Changing a nanobody at the surface of a Moorena SCP domain

Target, an SCP domain-containing protein from an unclassified Moorena: MANNSAQSWANHLASNGIFKHSNTNNVGENLFVSYTTASSVDTATLANQAVTNWYEEVSDYDYANPGFSGKTGHFTQVVWKNSTQLGCGAAQGVKTIQGRQYNAFYVVCQYGPAGNVLGQFPNNVMKP

Starting binder, a nanobody: DVQLVESGGGLVHPGGSLRLSCAASGRTSSIRIMGWFRQAPGKDREFVAAISRLGRITYYADSVQGRFTISRDNDKNSVYLQMNSLKPEDTAVYYCAATYSPYDSEVPPAYDYWGRGTQVTVSS

In silico complex, binder last:
């Protein structure tokens, strides 16, 4: 897993105006997109938006009943203890939503080894 | 469901300040982003500012950056918009909005709940 893989996927999402997982073998993957009329978003701001939005899913996570949920899957990947490698990429595209054009800023992060493995949540997603 | 009630609108001279409040009630625990939009007569509703549920990320339209500050008080389920250095072009109805989606903070169709709005008028 390397920044080149995540960056290549971010470029693909932006070029095609799509938002879907890469299905890259043996990695966990978090995706983020921000639509804005702003002409630019600096990379540090965009990265912070992505990670913070993924992490804030912690509000829905039930530590007393650990497991996977679509509502918390980004958070659990972010904090997954055994995911020790991280590669991220970002790219800009354009998207029309209900007749209005927005700049679309994509972030892709890939984690190795993949998180969100059933049966492993208690050991990998710890209370703060 | 969620109900949003804005307050604090009014008439103010150019260069002045105003603070809007939005109180949320109902099933507020699943809201991921709250924000402010505005609509001037004859214009589309436009994004002003938004804040994440935990308050760690704020978003601003270019036209208000540096003049407006969004904040929240989770104990009161309230979001605030401090508007400084007001200009006649800030005149609009200001709407509070809330969404379960973490991704589309500036996109009006992504917002699930809307307040009724509060009028802000900046005039000599």
């Amino acid at each position: 897993m390397a920044n080149n893989s995540a960056q290549s996927w971010a470029n693909h999402l932006a070029s095609n105006g799509i938002f879907k997982h890469s299905n890259t073998n043996n990695v966990g993957e978090n995706l983020f997109v921000s639509y804005t009329t702003a002409s630019s978003v600096d990379t540090a701001t965009l990265a912070n938006q992505a990670v913070t939005n993924w992490y804030e899913e912690v509000s829905d996570y039930d530590y007393a009943n650990p497991g996977f949920s679509g509502k918390t899957g980004h958070f659990t990947q972010v904090v997954w203890k055994n995911s020790t490698q991280l590669g991220c990429g970002a790219a800009q595209g354009v998207k029309t939503i209900q007749g209005r054009q927005y700049n679309a800023f994509y972030v892709v992060c890939q984690y190795g080894p993949a998180g969100n493995v059933l049966g492993q949540f208690p050991n990998n997603v710890m209370k703060p | 469901d969620v109900q949003l009630v804005e307050s604090g609108g009014g008439l103010v001279h150019p260069g002045g300040s105003l603070r809007l409040s939005c109180a949320a009630s109902g099933r507020t625990s699943s809201i991921r982003i709250m924000g402010w939009f505005r609509q001037a007569p004859g214009k589309d509703r436009e994004f002003v500012a938004a804040i994440s549920r935990l308050g760690r990320i704020t978003y601003y339209a270019d036209s208000v950056q540096g003049r407006f500050t969004i904040s929240r008080d989770n104990d009161k389920n309230s979001v605030y918009l401090q508007m400084n250095s007001l200009k006649p072009e800030d005149t609009a109805v200001y709407y509070c909005a809330a969404t379960y989606s973490p991704y589309d903070s500036e996109v009006p169709p992504a917002y699930d709940y809307w307040g009724r709005g509060t009028q802000v008028t900046v005039s000599s």

The site spans a helical face of the target (Gln49 to Asp60) and a strand (Phe32 to Thr36), with Ile97 and Gln98 nearby. The binder's CDR2 loop meets the helix, while CDR3 reaches the strand. Residues are numbered sequentially along each chain, without an antibody scheme.

All structures and binding outcomes here are computer predictions, not measurements. Each design changes the best binder so far, called the reference. Residues belong to the binder unless marked as the target's.

Q: Design 1 makes p.Ser52Asn and p.Tyr103Trp. How is the interaction altered?

A: It is predicted to be greatly diminished. Ser52 hydrogen-bonds to target Glu56, while Tyr103 rests on target Phe32 and bonds to target His74. With both enlarged, no reliable binding arrangement emerges. Crowding at either position could be responsible.

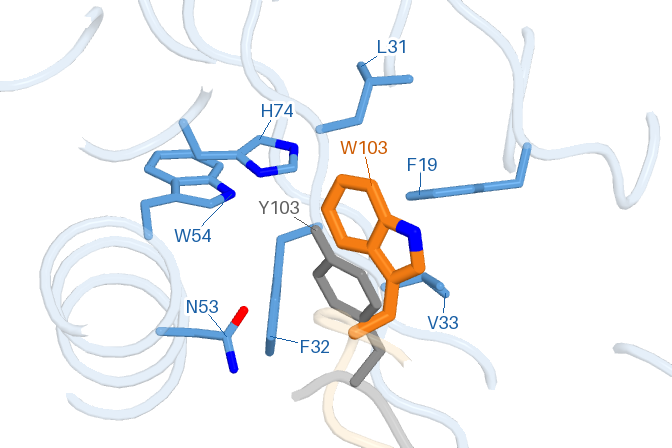
The p.Tyr103Trp change near target Phe32 and His74, with the old side chain gray, the new one orange and target residues blue. Each close-up shows one of several predicted models, with close polar atoms joined by dashes; only those that persist from model to model count as bonds in the text.

Q: Would design 2, p.Pro109Ser, bind any differently from the reference?

A: Yes, more strongly, by prediction. In CDR3, serine keeps proline's contact with target Gln98 and adds a hydrogen bond to it. That bond, or a less constrained backbone, may outweigh the loss of Pro102's contact with target Asn53 and Tyr103's bond to target His74. This becomes the reference.

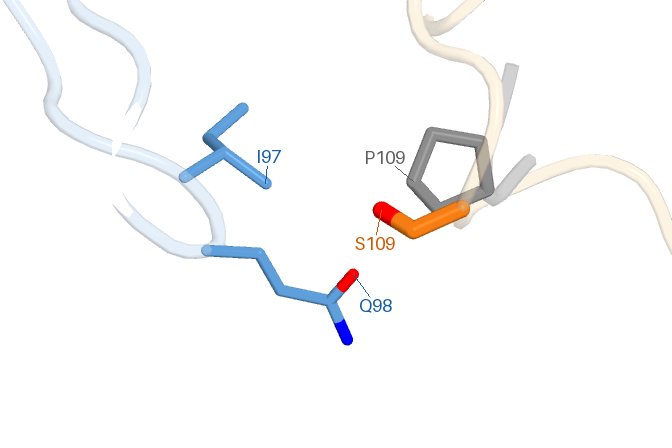
The p.Pro109Ser change beside target Ile97 and Gln98.

Q: Is design 3, p.Ser29Ala with p.Leu54Gln, expected to enhance or reduce affinity?

A: It is expected to reduce it. Ser29, in CDR1, only grazes target Asp60, and alanine makes no lasting contact. Gln54 gains a hydrogen bond to target Ser59 as Arg53 loses one, and the backbone at 53, 54 and 56 stops bonding to target Glu56. Arg53's new bond to that glutamate's backbone apparently cannot compensate.

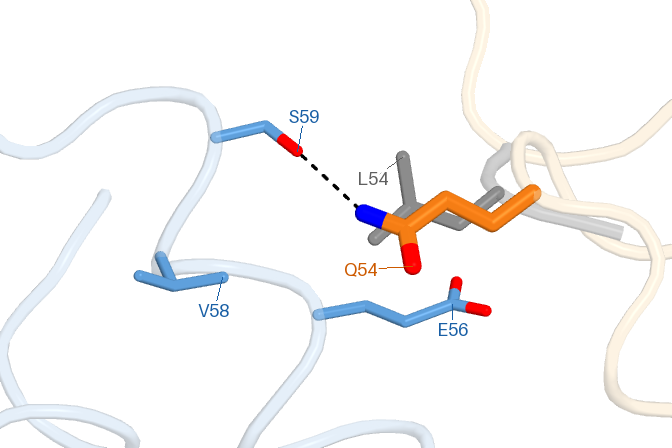
The p.Leu54Gln change beside target Glu56 and Ser59.

Q: How does design 4, p.Ile57Leu with p.Tyr103Arg, affect the interaction?

A: The modelled interaction weakens. Leu57 lies against target Gln49 and Thr52, as isoleucine does. Tyr103 touches target Phe19, Phe32 and Val33, but arginine keeps only Val33, suggesting that a charged chain suits this oily patch poorly. CDR2's backbone bonds to target Glu56 also disappear, and either change could contribute.

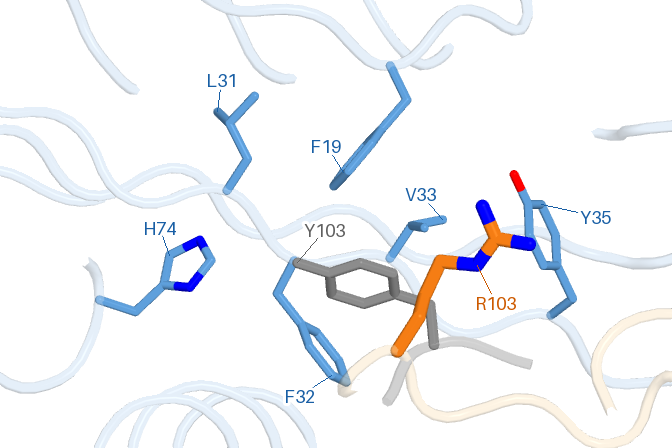
The p.Tyr103Arg change near target Phe19, Phe32 and Val33.

Q: Design 5 combines p.Arg53Lys, p.Arg56Leu, p.Ile57Val and p.Pro102Leu. Would it bind differently?

A: Yes, it is predicted to bind more strongly. Lys53 preserves the salt bridge to target Asp60 and bonds to target Glu56 and Ser59. Val57 keeps isoleucine's contacts, and Leu56 adds packing against target Glu56. Leu102 reaches target Glu57, where proline only brushes the surface. Arg32 trades its bond to target Asn53 for a salt bridge to target Asp60 and a bond to target Lys71's backbone.

A closer fit along the helix may explain the gain, though no single change can be credited. All four pass into the new reference.

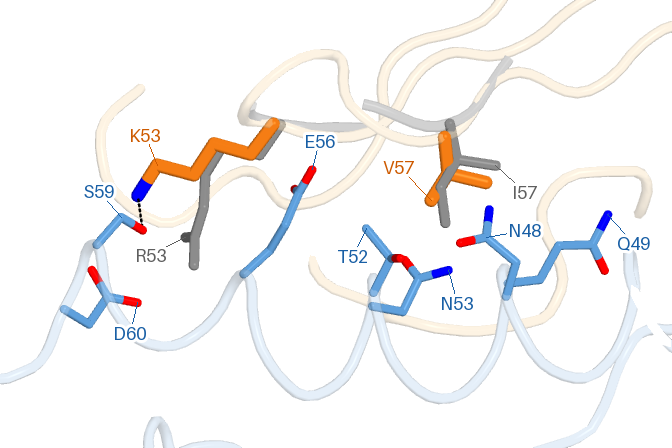
The p.Arg53Lys and p.Ile57Val changes near target Gln49, Thr52, Glu56 and Asp60.

Q: Is design 6, p.Ser29Ile with p.Asp104Phe, expected to raise or lower affinity?

A: It is expected to do neither. Position 29 stays at the fringe. Asp104 leans on target Tyr35, whereas Phe104 lies against target Ser34 and pairs backbones with Tyr35, as Glu106 now does too. Losing Tyr103's bond to target Leu31's backbone may offset this. The reference stands.

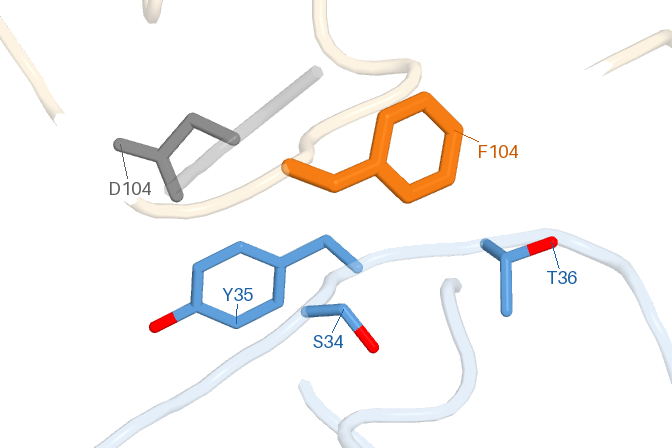
The p.Asp104Phe change beside target Ser34 and Tyr35.

Q: What does design 7, p.Tyr103Ile, do to the interaction?

A: The predicted interaction is much weaker. Isoleucine still touches target Phe19, Phe32 and Val33, but the bond to target Leu31 goes, as does Arg32's to target Lys71. Arg45 gains one to target Arg100. A short, branched chain may fill this patch less well than tyrosine's flat ring.

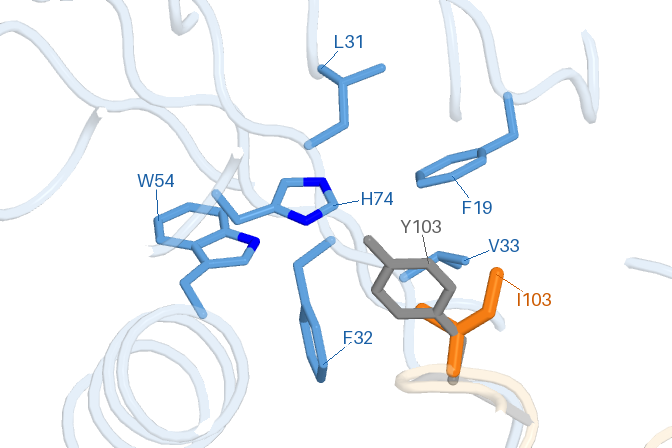
The p.Tyr103Ile change among target Phe19, Leu31, Phe32 and Val33.

Q: Would design 8, p.Glu106Thr, bind differently from the reference?

A: Yes, far more weakly in the prediction. Glu106 both touches and hydrogen-bonds to target Thr36, while threonine bonds to target Tyr35's backbone instead. Glutamate's reach and carboxylate seem necessary to engage the end of this strand.

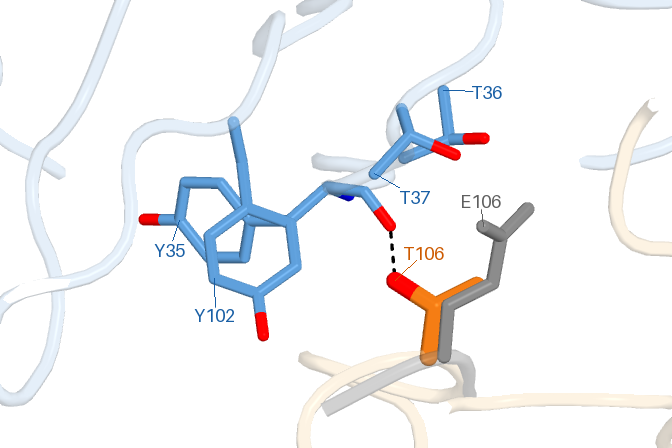
The p.Glu106Thr change beside target Tyr35 and Thr36.

Q: Is design 9, p.Tyr59Phe, expected to enhance or reduce affinity?

A: It is expected to reduce it sharply. The ring, in CDR2, still rests on target Gln49, but the hydrogen bond to target Asn53 vanishes. Only a hydroxyl is removed, so that bond is the likely explanation.

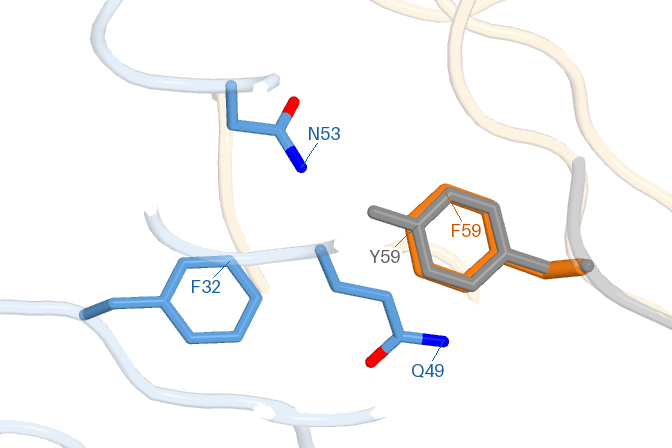
The p.Tyr59Phe change beside target Gln49 and Asn53.

Q: How does design 10, p.Met34Val with p.Asp104Phe, alter the interaction?

A: The computed interaction is essentially unaltered. Neither residue at 34 makes lasting contact with the target. Phe104 again pairs backbones with target Tyr35, which gains Ser105 as a neighbor but loses Val107. Arg32 switches its salt bridge from target Asp60 to Glu57. These exchanges seem to balance, and neither change is kept.

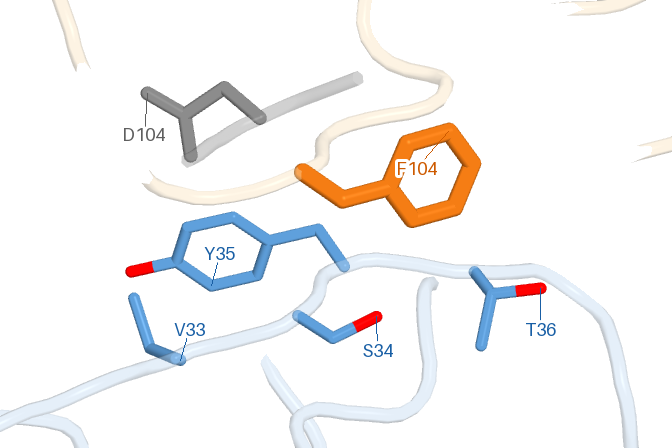
The p.Asp104Phe change along target Val33 to Thr36.

Q: Would design 11, p.Ser109Pro, bind any differently?

A: Yes, it is predicted to bind more weakly. Both residues simply touch target Gln98 here, so the contacts do not explain the loss. The result does agree with design 2 in favoring serine.

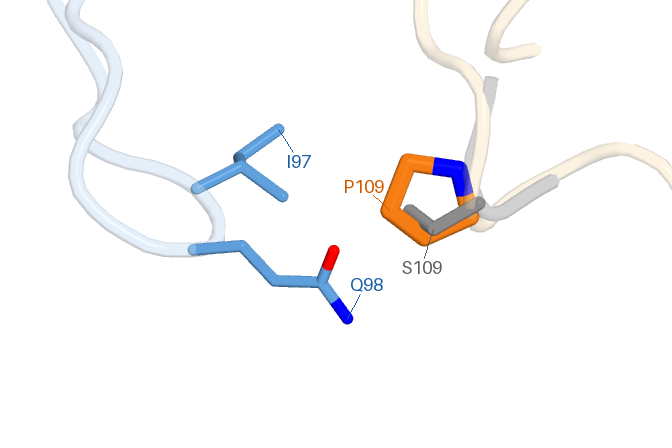
The p.Ser109Pro change beside target Ile97 and Gln98.

Q: Is design 12, p.Lys53His with p.Gly55Asn, expected to strengthen or weaken binding?

A: It is expected to weaken it greatly. Lys53 engages target Glu56, Ser59 and Asp60, while Gly55 skims Glu56. The changed binder finds no dependable placement. Histidine, shorter and mostly uncharged, may forfeit the salt bridge, or asparagine may distort the loop.

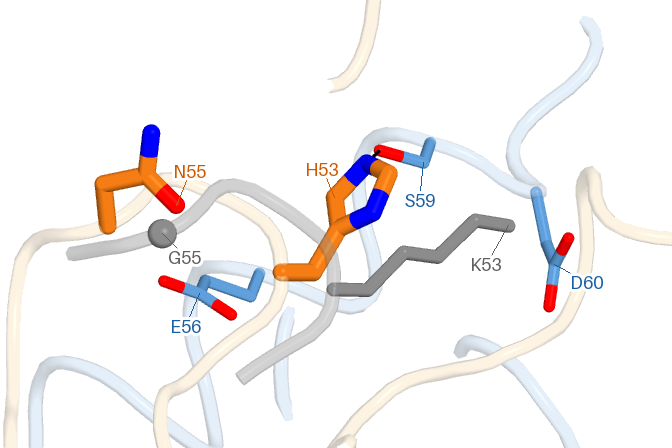
The p.Lys53His and p.Gly55Asn changes near target Glu56, Ser59 and Asp60.

Q: What effect does design 13, p.Ser52Arg, have on the interaction?

A: It is predicted to diminish it severely. Ser52 bonds to target Glu56, but with arginine no convincing complex forms. Although the charges are complementary, there is probably too little room where the loop wraps around the glutamate.

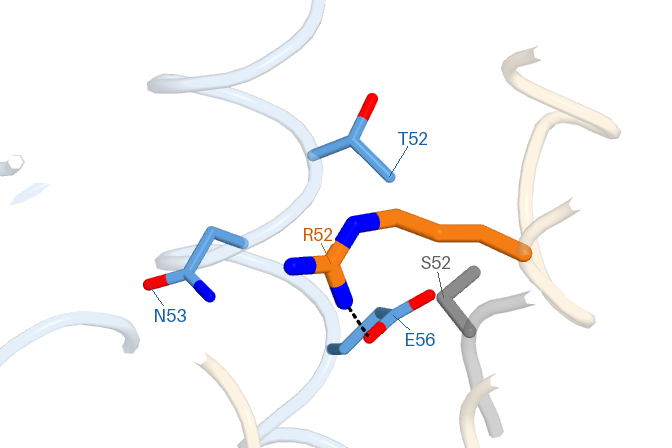
The p.Ser52Arg change near target Thr52, Asn53 and Glu56.

Q: Would design 14, p.Thr99Lys with p.Asp104Phe, bind differently?

A: Yes, more strongly, as modelled. Position 99, in CDR3, has no steady contact with the target before or after. Phe104 replaces aspartate's packing on target Tyr35 with backbone bonds to both target Val33 and Tyr35, and lies against target Ser34. Leu102 gains contact with target Phe32 and Trp54.

Phe104 brings no predicted gain in its earlier pairings, so Lys99 may help shape the loop, although it is not tested alone. Both enter the new reference.

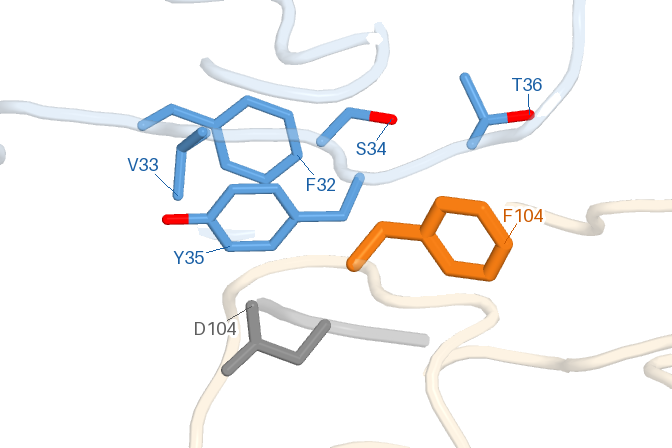
The p.Asp104Phe change along target Phe32 to Thr36.

Q: Is design 15, p.Ser52Thr with p.Phe104Ile, expected to enhance or reduce affinity?

A: A large reduction is expected. Thr52 keeps the bond to target Glu56 and adds packing. Ile104 loses the backbone bonds to target Val33 and Tyr35 and only skims the strand, while Tyr59 loses its bond to target Asn53. Poorer strand pairing is a plausible cause, but threonine's extra bulk could also matter.

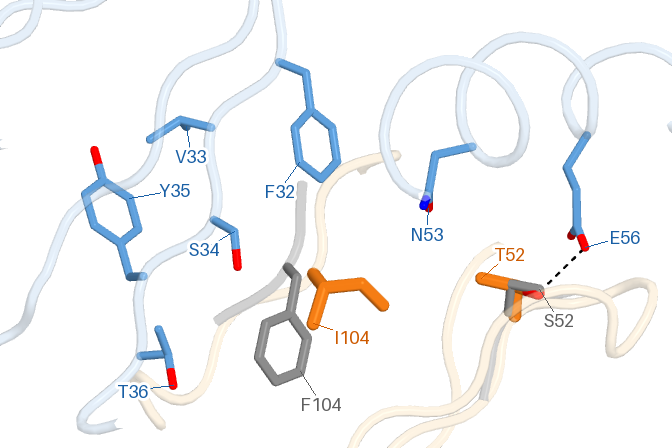
The p.Ser52Thr and p.Phe104Ile changes near target Glu56, Val33 and Tyr35.

Q: How does design 16, p.Ser29Ile with p.Asp112Glu, alter the interaction?

A: It leaves the predicted interaction about the same. Position 29 still just grazes target Asp60, and position 112, in CDR3, makes no steady contact. Both seem too peripheral to matter much, and the reference stands.

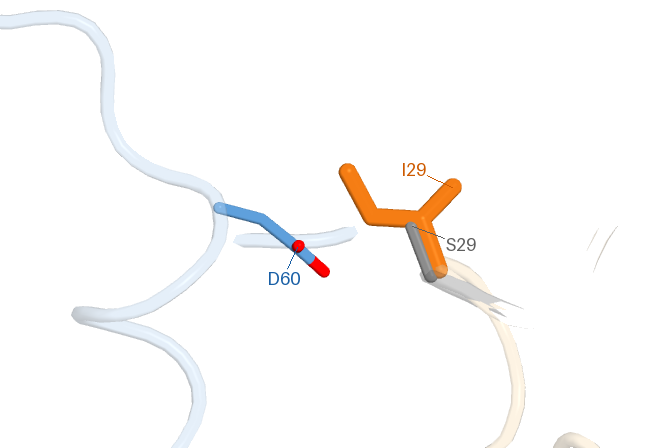
The p.Ser29Ile change near target Asp60.

Q: Would design 17, p.Tyr59Phe with p.Ser105Asn, bind differently from the reference?

A: Yes, much more weakly, by prediction. Phe59 again lacks the bond to target Asn53, and Asn105 loses serine's contact with target Tyr35. Lys53 also stops bonding to target Ser59, although Phe104 packs more widely along the strand. Given design 9, the missing hydroxyl could suffice to explain the loss.

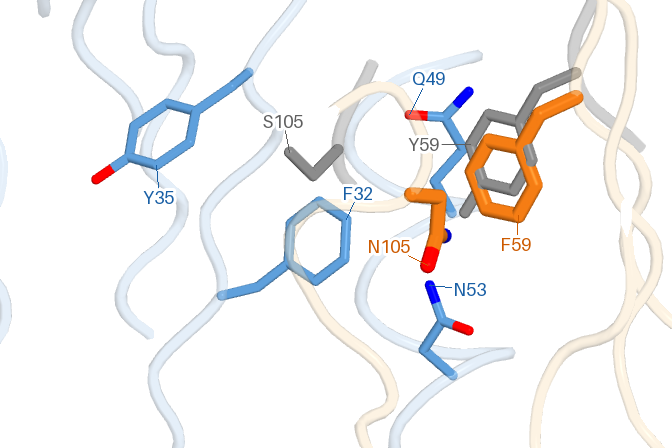
The p.Tyr59Phe and p.Ser105Asn changes near target Gln49, Asn53 and Tyr35.

The best overall is design 14, predicted to bind far better than the starting nanobody, with a confidently modelled interface. It carries p.Arg53Lys, p.Arg56Leu, p.Ile57Val, p.Thr99Lys, p.Pro102Leu, p.Asp104Phe and p.Pro109Ser.

Final binder: DVQLVESGGGLVHPGGSLRLSCAASGRTSSIRIMGWFRQAPGKDREFVAAISKLGLVTYYADSVQGRFTISRDNDKNSVYLQMNSLKPEDTAVYYCAAKYSLYFSEVPSAYDYWGRGTQVTVSS

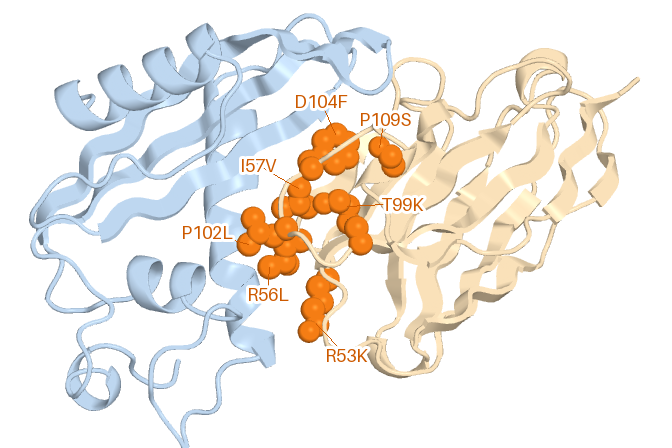
The whole final complex, target pale blue and binder pale orange, with side chains that differ from the start as orange spheres.

Along the target's helix, the predictions favor a small serine at 52 and backbone bonds from 53, 54 and 56, all holding target Glu56. They favor positive side chains at 32 and 53 facing target Asp60, aliphatic ones at 54, 56 and 57, and tyrosine at 59 bonding to target Asn53.

In CDR3, they favor leucine at 102 against target Phe32 and Trp54, tyrosine at 103, and phenylalanine at 104, together with Lys99, pairing with the target's strand. Glutamate at 106 serves target Thr36 and Thr37, and serine at 109 serves target Gln98. They argue against bulk at 52, removing the hydroxyl at 59, isoleucine at 103, threonine at 106 and proline at 109.